Antibody Fv variants against UPF0102 protein SynPROS91_01528

The target was UPF0102 protein SynPROS91_01528 from Synechococcales: MVESTSSCRVLLPHSQVRGAQAERYVKEILLRHGWRLLEHNWSCRYGEIDLLLTKQSFPNRRLLVVEVKARRRSGLDGWGLAAFHPAKRRRLARTVRCWQAANPWSEDSYFEVVLALVALPVQRHCVRWFRIDELDRVSR

The starting Fv, numbered sequentially along each chain, was: VH: EVQLVESGGGLVQPGGSLRLSCAASGFTFSDYNMNWVRQAPGKGLEWVSWINSDSSRIYYADSVKGRFTISRDNAKNSLSLQMNSLRDEDTAVYYCARDIDPDAIYYMDVWGQGTTVTVSS VL: DIQMTQSPSSVSASVGDRVTITCRASQGIYEDLAWYQQKPGKAPKFLIYAISNLASGVPSRFSGSGSGTDFTLTISSLQPEDFATYYCLQDLGDKLTFGGGTKVEIK

Predicted starting complex, target first:
Amino acid sequence: MVESTSSCRVLLPHSQVRGAQAERYVKEILLRHGWRLLEHNWSCRYGEIDLLLTKQSFPNRRLLVVEVKARRRSGLDGWGLAAFHPAKRRRLARTVRCWQAANPWSEDSYFEVVLALVALPVQRHCVRWFRIDELDRVSR
Amino acid sequence: EVQLVESGGGLVQPGGSLRLSCAASGFTFSDYNMNWVRQAPGKGLEWVSWINSDSSRIYYADSVKGRFTISRDNAKNSLSLQMNSLRDEDTAVYYCARDIDPDAIYYMDVWGQGTTVTVSS
Amino acid sequence: DIQMTQSPSSVSASVGDRVTITCRASQGIYEDLAWYQQKPGKAPKFLIYAISNLASGVPSRFSGSGSGTDFTLTISSLQPEDFATYYCLQDLGDKLTFGGGTKVEIK
Repeated sequence: MVESTSSCRVLLPHSQVRGAQAERYVKEILLRHGWRLLEHNWSCRYGEIDLLLTKQSFPNRRLLVVEVKARRRSGLDGWGLAAFHPAKRRRLARTVRCWQAANPWSEDSYFEVVLALVALPVQRHCVRWFRIDELDRVSR
Repeated sequence: EVQLVESGGGLVQPGGSLRLSCAASGFTFSDYNMNWVRQAPGKGLEWVSWINSDSSRIYYADSVKGRFTISRDNAKNSLSLQMNSLRDEDTAVYYCARDIDPDAIYYMDVWGQGTTVTVSS
Repeated sequence: DIQMTQSPSSVSASVGDRVTITCRASQGIYEDLAWYQQKPGKAPKFLIYAISNLASGVPSRFSGSGSGTDFTLTISSLQPEDFATYYCLQDLGDKLTFGGGTKVEIK
């Protein structure tokens, strides 16, 4: 599971970036890149999806599931990946399958799951993106 | 050892209310999600409601939503089902069942013996 | 909502027979299928989870298979204690759905 891609922009003061604000920040980046929001904080028995977005693509519609983490840069777990344990990945996979069951129209879509890390307290930090490639084959 | 015991069933008139209880023993109740499942006489199993370990997520079957309330008291190792506005079709044996969660896969591994609710005029 | 269609509704069989019970989901449910056994007057007993995994203490004559929407419970050589009603259960969505049940009776 790991691919790192960074997105950067000039940011407001870091004190304005928090958990909910981190989600909005990530959402705005994705909307600017042509994604359309389908779900924000969607939940089921198994857990929550922070953001789910869609983008029309050939040959299949793309669906992007985004887990957003806001972490202090200098903290013990400030690099973020250690906090996304296999059990959390499996629970997210189950949650995505629950969404798919509620949205049967999506069965022919290409699903991609990413972790977006937003560092705190510095406003200028890029969003770090990690593709989760072993999330129990949620697209199958 | 691991045991679930339901109580509180009985005869009630349509429109009435009844509260079922499920007493848990032999395991750490607060670590497990819980279900109610019912079975009408001569019929199959019907899932009724689910509650997670800290009561932060609760779900109901459409047939009971708005009339039934699931709750739990982890300090007393008890699960409850408050049933209001009862109808004839609610007549059933009611089971409580424990969810096991090995790696986020839920299934009901331990069941109580059931308590009977009869809704009759 | 996901509907589960179970067939047959009953089967008459003799000790030693191979019995096959099927369950069909109205949409794909991945591996989120379980089987339960219930004898008259008793609570259901957990039998199989995730399509094919036997619960602790379940005899090896029981097996589960299937994928997508079509699933099968097989009893390879029926024993006297296997006369019961069997239910499939899907647990993929927010609402759990049992199949209608299959009663296995003495022929």

All structures and effects described here were computed, and none was measured in an experiment.

1. The first mutant was heavy W50Y/Y59N, in CDR-H2. Heavy W50 had rested against target R45, and heavy Y59 against target C44 and R45. Predicted affinity decreased, so the starting design remained the parent. The mutant could not be placed reliably on the target. Aromatic rings make good surfaces for an arginine, and shrinking one while removing the other may have left target R45 poorly supported.

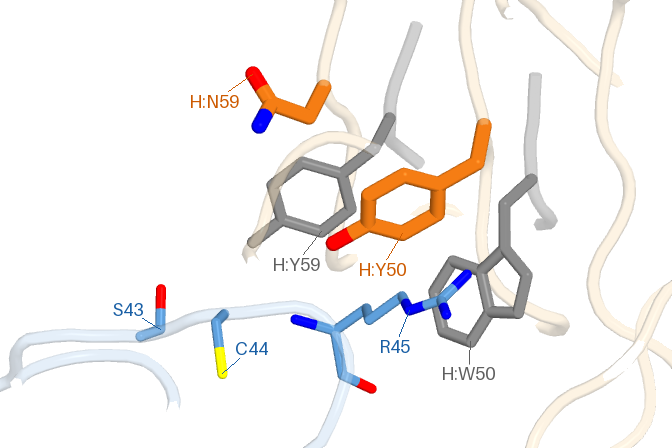
Heavy W50Y/Y59N beside target S43, C44 and R45, with old side chains in gray, new ones in orange and target residues in blue. Each close-up shows one of several predicted models, with close polar atoms joined by dashes; the discussion ignores those that don't recur across predictions.

2. Next came heavy A104V with light L96I. Heavy A104, in CDR-H3, had sat against the target helix at R90 and R91, while light L96, in CDR-L3, touched target R45. The pair lowered predicted affinity. There was no trustworthy model to inspect. Both swaps put a branch next to the backbone, which might have crowded a close fit, but their effects could not be separated.

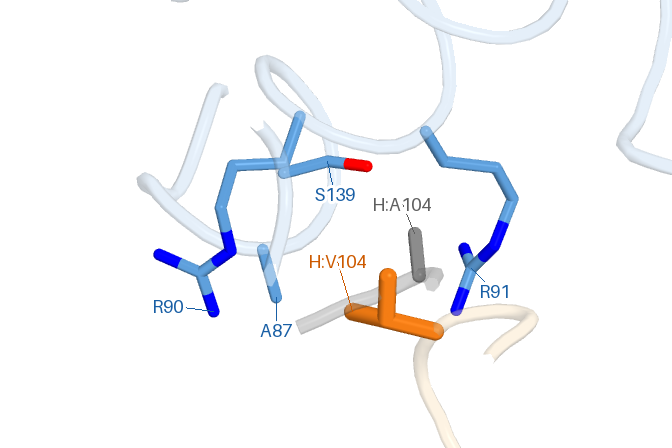
Heavy A104V with target A87, R90, R91 and S139.

3. Heavy Y59N was then tested alone, removing the ring that covered target C44 and R45. Predicted affinity fell. The binding geometry was uncertain, but this swap was evidently unfavorable by itself, probably because a short, polar asparagine could not replace the broad face of tyrosine.

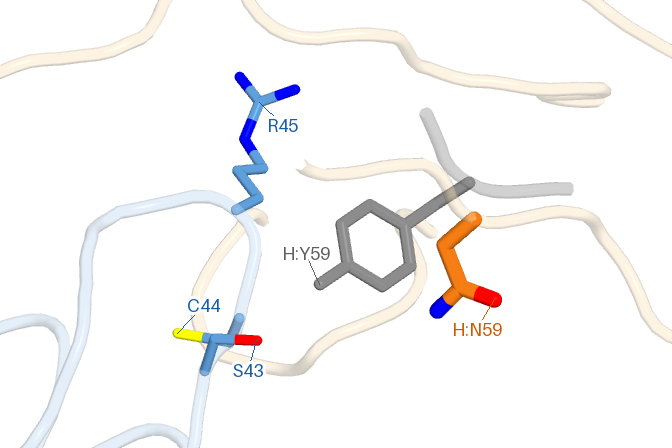
Heavy Y59N near target S43, C44 and R45.

4. This mutant combined heavy W50Y with light D91F. Heavy W50 had flanked target R45. Light D91, in CDR-L3, had formed a salt bridge with target R94 and used its backbone to hydrogen-bond to target R45, Y46 and R94. The result was a decrease in predicted affinity, with no dependable pose. The smaller heavy-chain ring or the added light-chain bulk could each have disturbed the fit around the target loop.

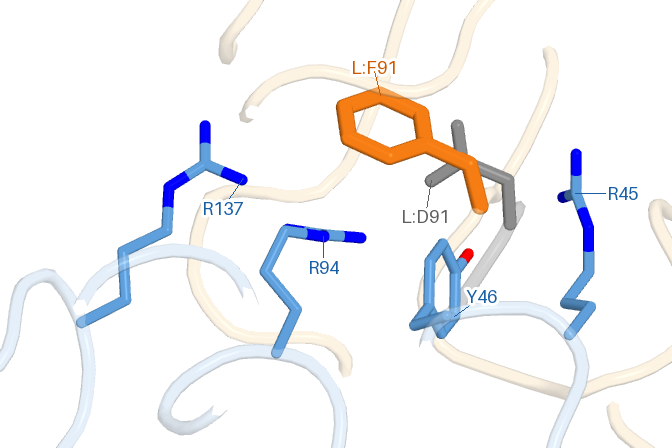
Light D91F among target R45, Y46, R94 and R137.

5. Heavy W50D was paired with light D32E, changing the tryptophan beside target R45 and a CDR-L1 aspartate that lay against target R94 in a salt bridge. Predicted affinity decreased relative to the starting design. The complex was too uncertain for its contacts to explain why. Possibly an acid near target R45 was a poor substitute for a large ring, though the longer light-chain glutamate may also have mattered.

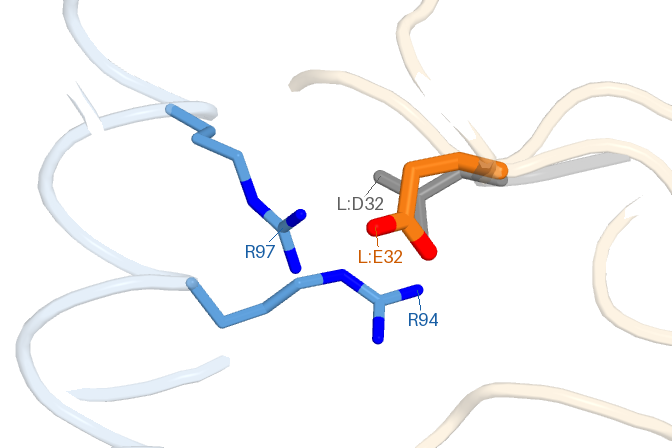
Light D32E, with the mutant laid onto the parent's pose, beside target R94 and R97.

6. In light D32F/G93S, the swaps replaced the aspartate paired with target R94 and a CDR-L3 glycine whose backbone bonded to target R45. Predicted affinity increased greatly, and this mutant became the parent. Light F32 nestled against target Y46, R94, R97 and V138, while light S93 kept the backbone bond. CDR-H3 adjusted too: heavy D103 took over the salt bridge to target R91 from heavy D101 and gained a backbone bond to target R94, and heavy I105 reached target S139. Packing a ring against tyrosine and the arginine stems was the likeliest benefit, although neither swap was tested alone.

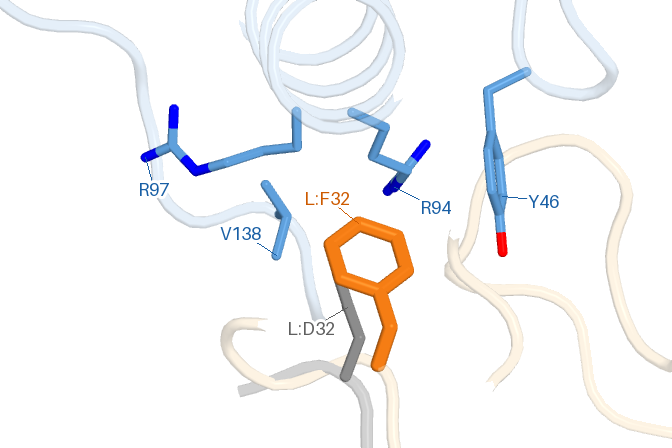
Light D32F with target Y46, R94, R97 and V138.

7. Heavy I105L and light D91A were made together. In the new parent, heavy I105 touched target V138 and S139, and light D91 had a salt bridge to target R45 and backbone bonds to target R45 and Y46. There was a large decrease in predicted affinity. Heavy L105 lay against target R94 instead, and the heavy A104 backbone bonded to that arginine. Light A91 kept the backbone bonds without the salt bridge. Leucine's different branching or alanine's small size may have spoiled the fit, but the loss could not be assigned to either.

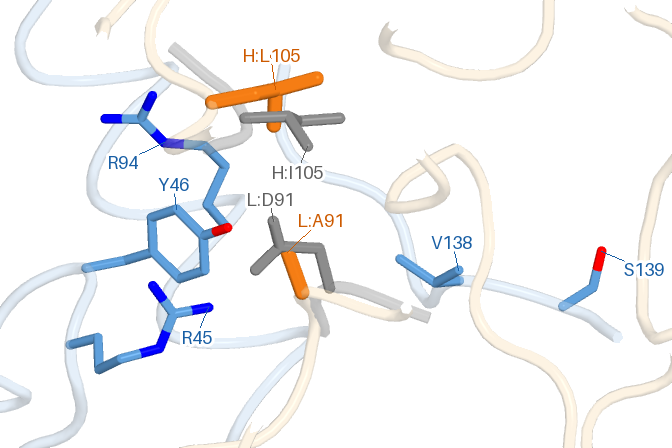
Heavy I105L and light D91A with target R45, Y46, R94, V138 and S139.

8. Heavy P102I changed a CDR-H3 proline that had no persistent contact with the target. Predicted affinity rose, and the swap was carried forward. The isoleucine made no lasting contact either, but its neighbors rearranged. Heavy D101 regained its salt bridge to target R91, heavy D103 moved its charge pairing from target R91 to R90 and R94, and heavy I105 left target V138 and S139. The gain was presumably indirect, with release of the proline's backbone constraint letting the loop's acids line up along the basic helix.

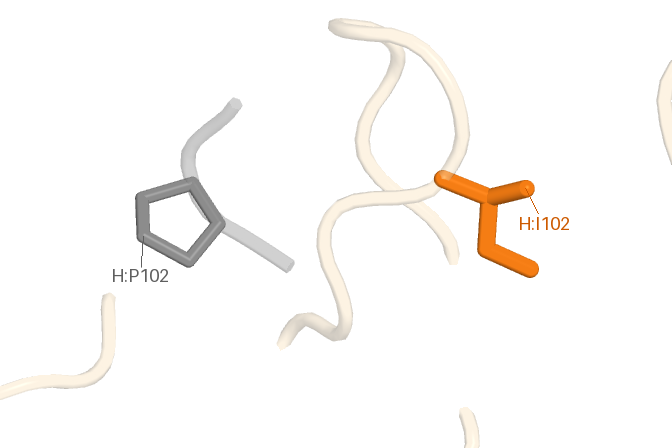
Heavy P102I, with the old binder laid onto the new pose and no target residue near enough to draw.

9. The next mutant carried heavy A104G and light D94N. Heavy A104 had contacted target R90 and R91, with a backbone bond to the latter. Light D94 had lain against target C44 and R45 and bonded to that arginine's backbone. Predicted affinity went down. Heavy G104 lost the packing and bonded to target R94 instead, and heavy D103 lost its salt bridges. Light N94 kept the hydrogen bond and the target C44 contact, while light E31 switched from target R94 to R97. Glycine may have loosened CDR-H3, though removing a light-chain charge could also have contributed.

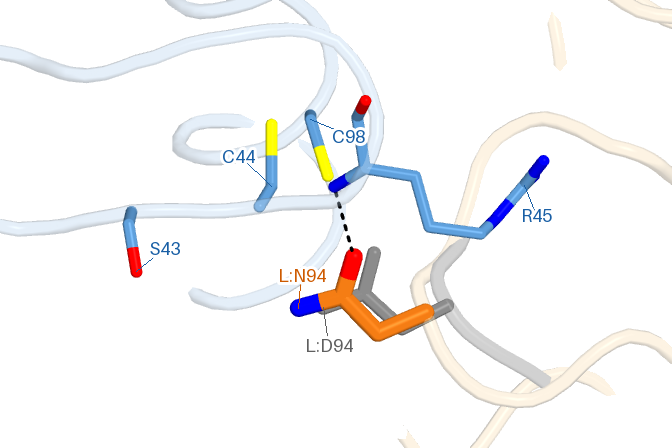
Light D94N beside target S43, C44, R45 and C98.

10. Heavy Y106L replaced a CDR-H3 tyrosine that packed against target Y46 and R91, hydrogen-bonded to that arginine, and held target Y46 through its backbone. The swap decreased predicted affinity. Leucine preserved the interactions with target Y46 but none with R91, and the backbone bond from heavy A104 to target R91 also disappeared. Tyrosine's length and hydroxyl seemed necessary to span the target's loop and helix.

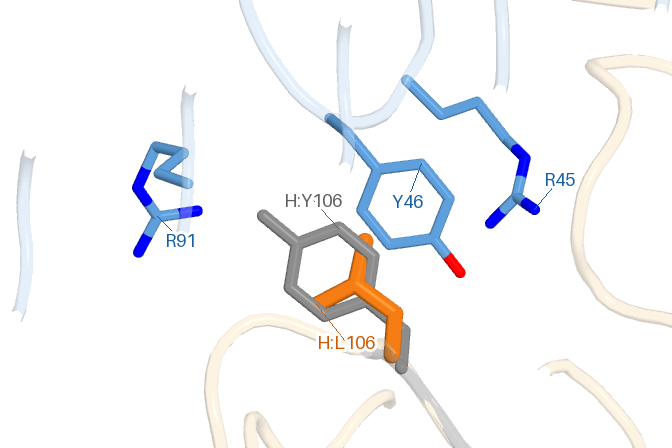
Heavy Y106L with target R45, Y46 and R91.

11. Heavy D103W and light F32W introduced a tryptophan into each chain. Heavy D103 had formed salt bridges with target R90 and R94, and light F32 had contacted target Y46, R94 and R97. Predicted affinity dropped sharply. Heavy W103 touched only target R90, and light W32 only target R94. Light D91 gained a backbone bond, but heavy R57, A104 and I105 all lost interactions. The larger rings may have forced the surfaces out of register, on top of the cost of the missing charge.

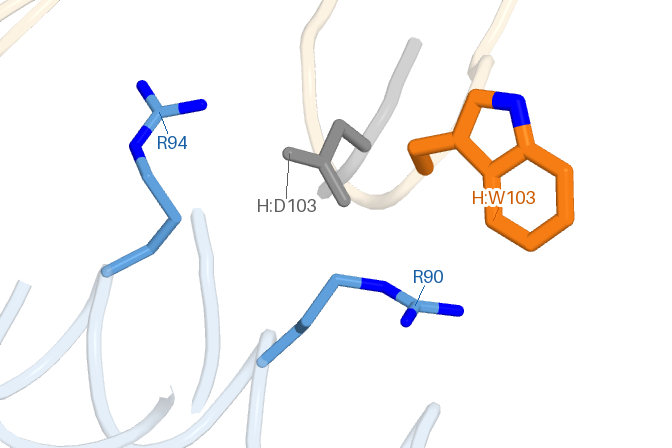
Heavy D103W near target R90 and R94.

12. Heavy R57S/I105D altered a CDR-H2 arginine that bonded to the target backbone at C44 and G47, and the isoleucine now resting on target Y46 and R94. A large fall in predicted affinity followed. Heavy S57 only grazed target C44. Heavy D105 formed a salt bridge with target R94, which also gained bonds from the light D91 and L92 backbones, but heavy D103 lost its hold on target R90 and R94. Serine was probably too short, and the new acid may have displaced its neighbor while giving up hydrophobic packing.

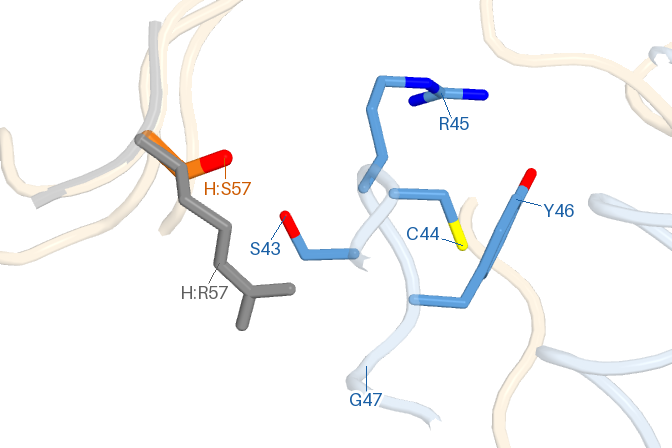
Heavy R57S alongside target S43, C44, R45, Y46 and G47.

13. Light E31S/D91V removed two acids. Light E31 had been paired with target R94, while light D91 by now contributed only backbone bonds to target R45 and Y46. Predicted affinity increased, making this the parent. Light V91 retained those bonds, and light S31 just brushed target R94 and R140. Target R45 gained a salt bridge with heavy D99 and lost its bond to the light S93 backbone. Valine may have filled the space better than an acid without a target charge partner, though the credit could belong to either swap.

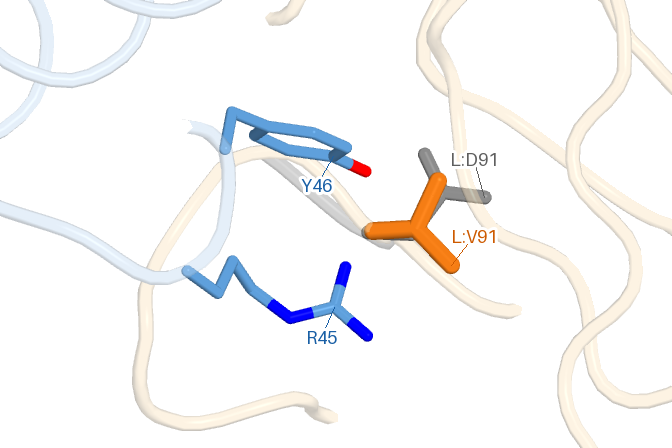
Light D91V with target R45 and Y46.

14. Light Y30D exchanged a CDR-L1 tyrosine that leaned on target R97 and hydrogen-bonded to target Q100. Predicted affinity was essentially unchanged, and the parent was kept. Light D30 stayed against target R97 and formed a salt bridge with it, but lost target Q100. The light G28 backbone also bonded to target R97, and heavy Y59 to the target backbone at S43 and C44. The new polar interactions apparently balanced what the tyrosine had supplied.

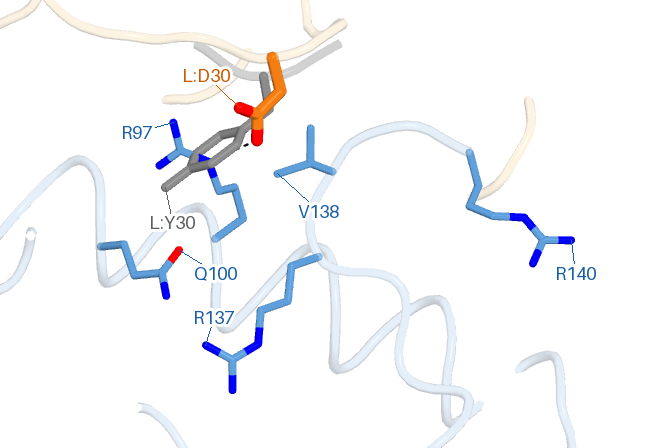
Light Y30D among target R97, Q100, R137, V138 and R140.

15. Heavy W50A/D103I took away the ring on target R45 and the acid bridging target R90 and R94. This mutant showed decreased predicted affinity. Heavy A50 no longer engaged the target consistently. Heavy I103 kept the packing on target R90 and the backbone bond to target R94, but could not pair with their charges. Nearby, heavy Y59 and Y106 lost packing on target C44 and R91, respectively. New contacts from heavy Y59 to the target R45 backbone and light L92 to target C98 seemingly could not compensate.

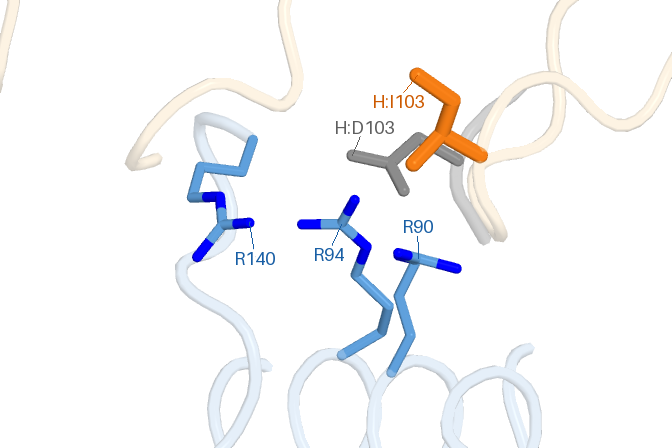
Heavy D103I beside target R90, R94 and R140.

16. Heavy R57K changed the arginine that bonded to the target C44 backbone and lay against target G47. Predicted affinity held about level, so the arginine stayed. Lysine hydrogen-bonded to target S43 and the backbone of target C44 and G47, and formed a salt bridge with target E48, while heavy Y106 lost contact with target R45. Either long, basic side chain seemed to serve, perhaps because extra polar contacts largely replace bonds to water.

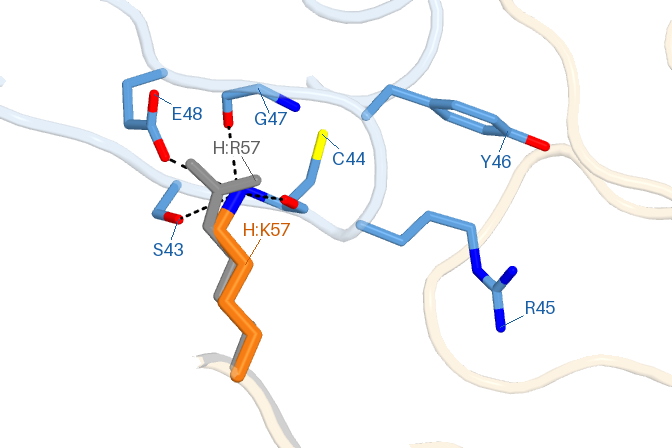
Heavy R57K with target S43, C44, R45, Y46, G47 and E48.

The best design carried heavy P102I and light E31S/D32F/D91V/G93S, and its predicted affinity was far above that of the start: VH: EVQLVESGGGLVQPGGSLRLSCAASGFTFSDYNMNWVRQAPGKGLEWVSWINSDSSRIYYADSVKGRFTISRDNAKNSLSLQMNSLRDEDTAVYYCARDIDIDAIYYMDVWGQGTTVTVSS VL: DIQMTQSPSSVSASVGDRVTITCRASQGIYSFLAWYQQKPGKAPKFLIYAISNLASGVPSRFSGSGSGTDFTLTISSLQPEDFATYYCLQVLSDKLTFGGGTKVEIK

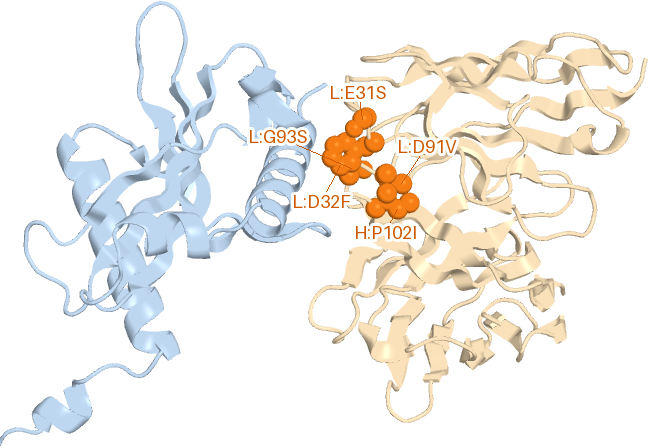
The whole final complex, with the target in pale blue, the binder in pale orange and side chains that differ from the start as orange spheres.

In this confidently modelled complex, the binder gripped the target loop at R45 and Y46 and the helical face bearing target R90, R91, R94 and R97. Around the loop, the predictions favored large aromatics at heavy 50 and 59, arginine or lysine at heavy 57, and an acid at heavy 99 paired with target R45. Light 91 bonded through its backbone and accepted valine. Along the helix, they favored acids at heavy 101 and 103, isoleucine over proline between them, and packing from heavy A104 and I105. Heavy Y106 and light F32 tied loop and helix together, while light 30 could be tyrosine or aspartate.

The predictions argued against trimming heavy Y59 or Y106. Less directly, since these swaps came in pairs, they disfavored shrinking heavy W50 or R57, changing heavy A104 or I105, making heavy D103 hydrophobic, and enlarging light F32 to tryptophan. For all the target's arginines, more negative charge was no general route to higher predicted affinity. The favored binder offered a few well-placed acids for their charged tips, and closely fitting aromatic and aliphatic side chains for them to lie against.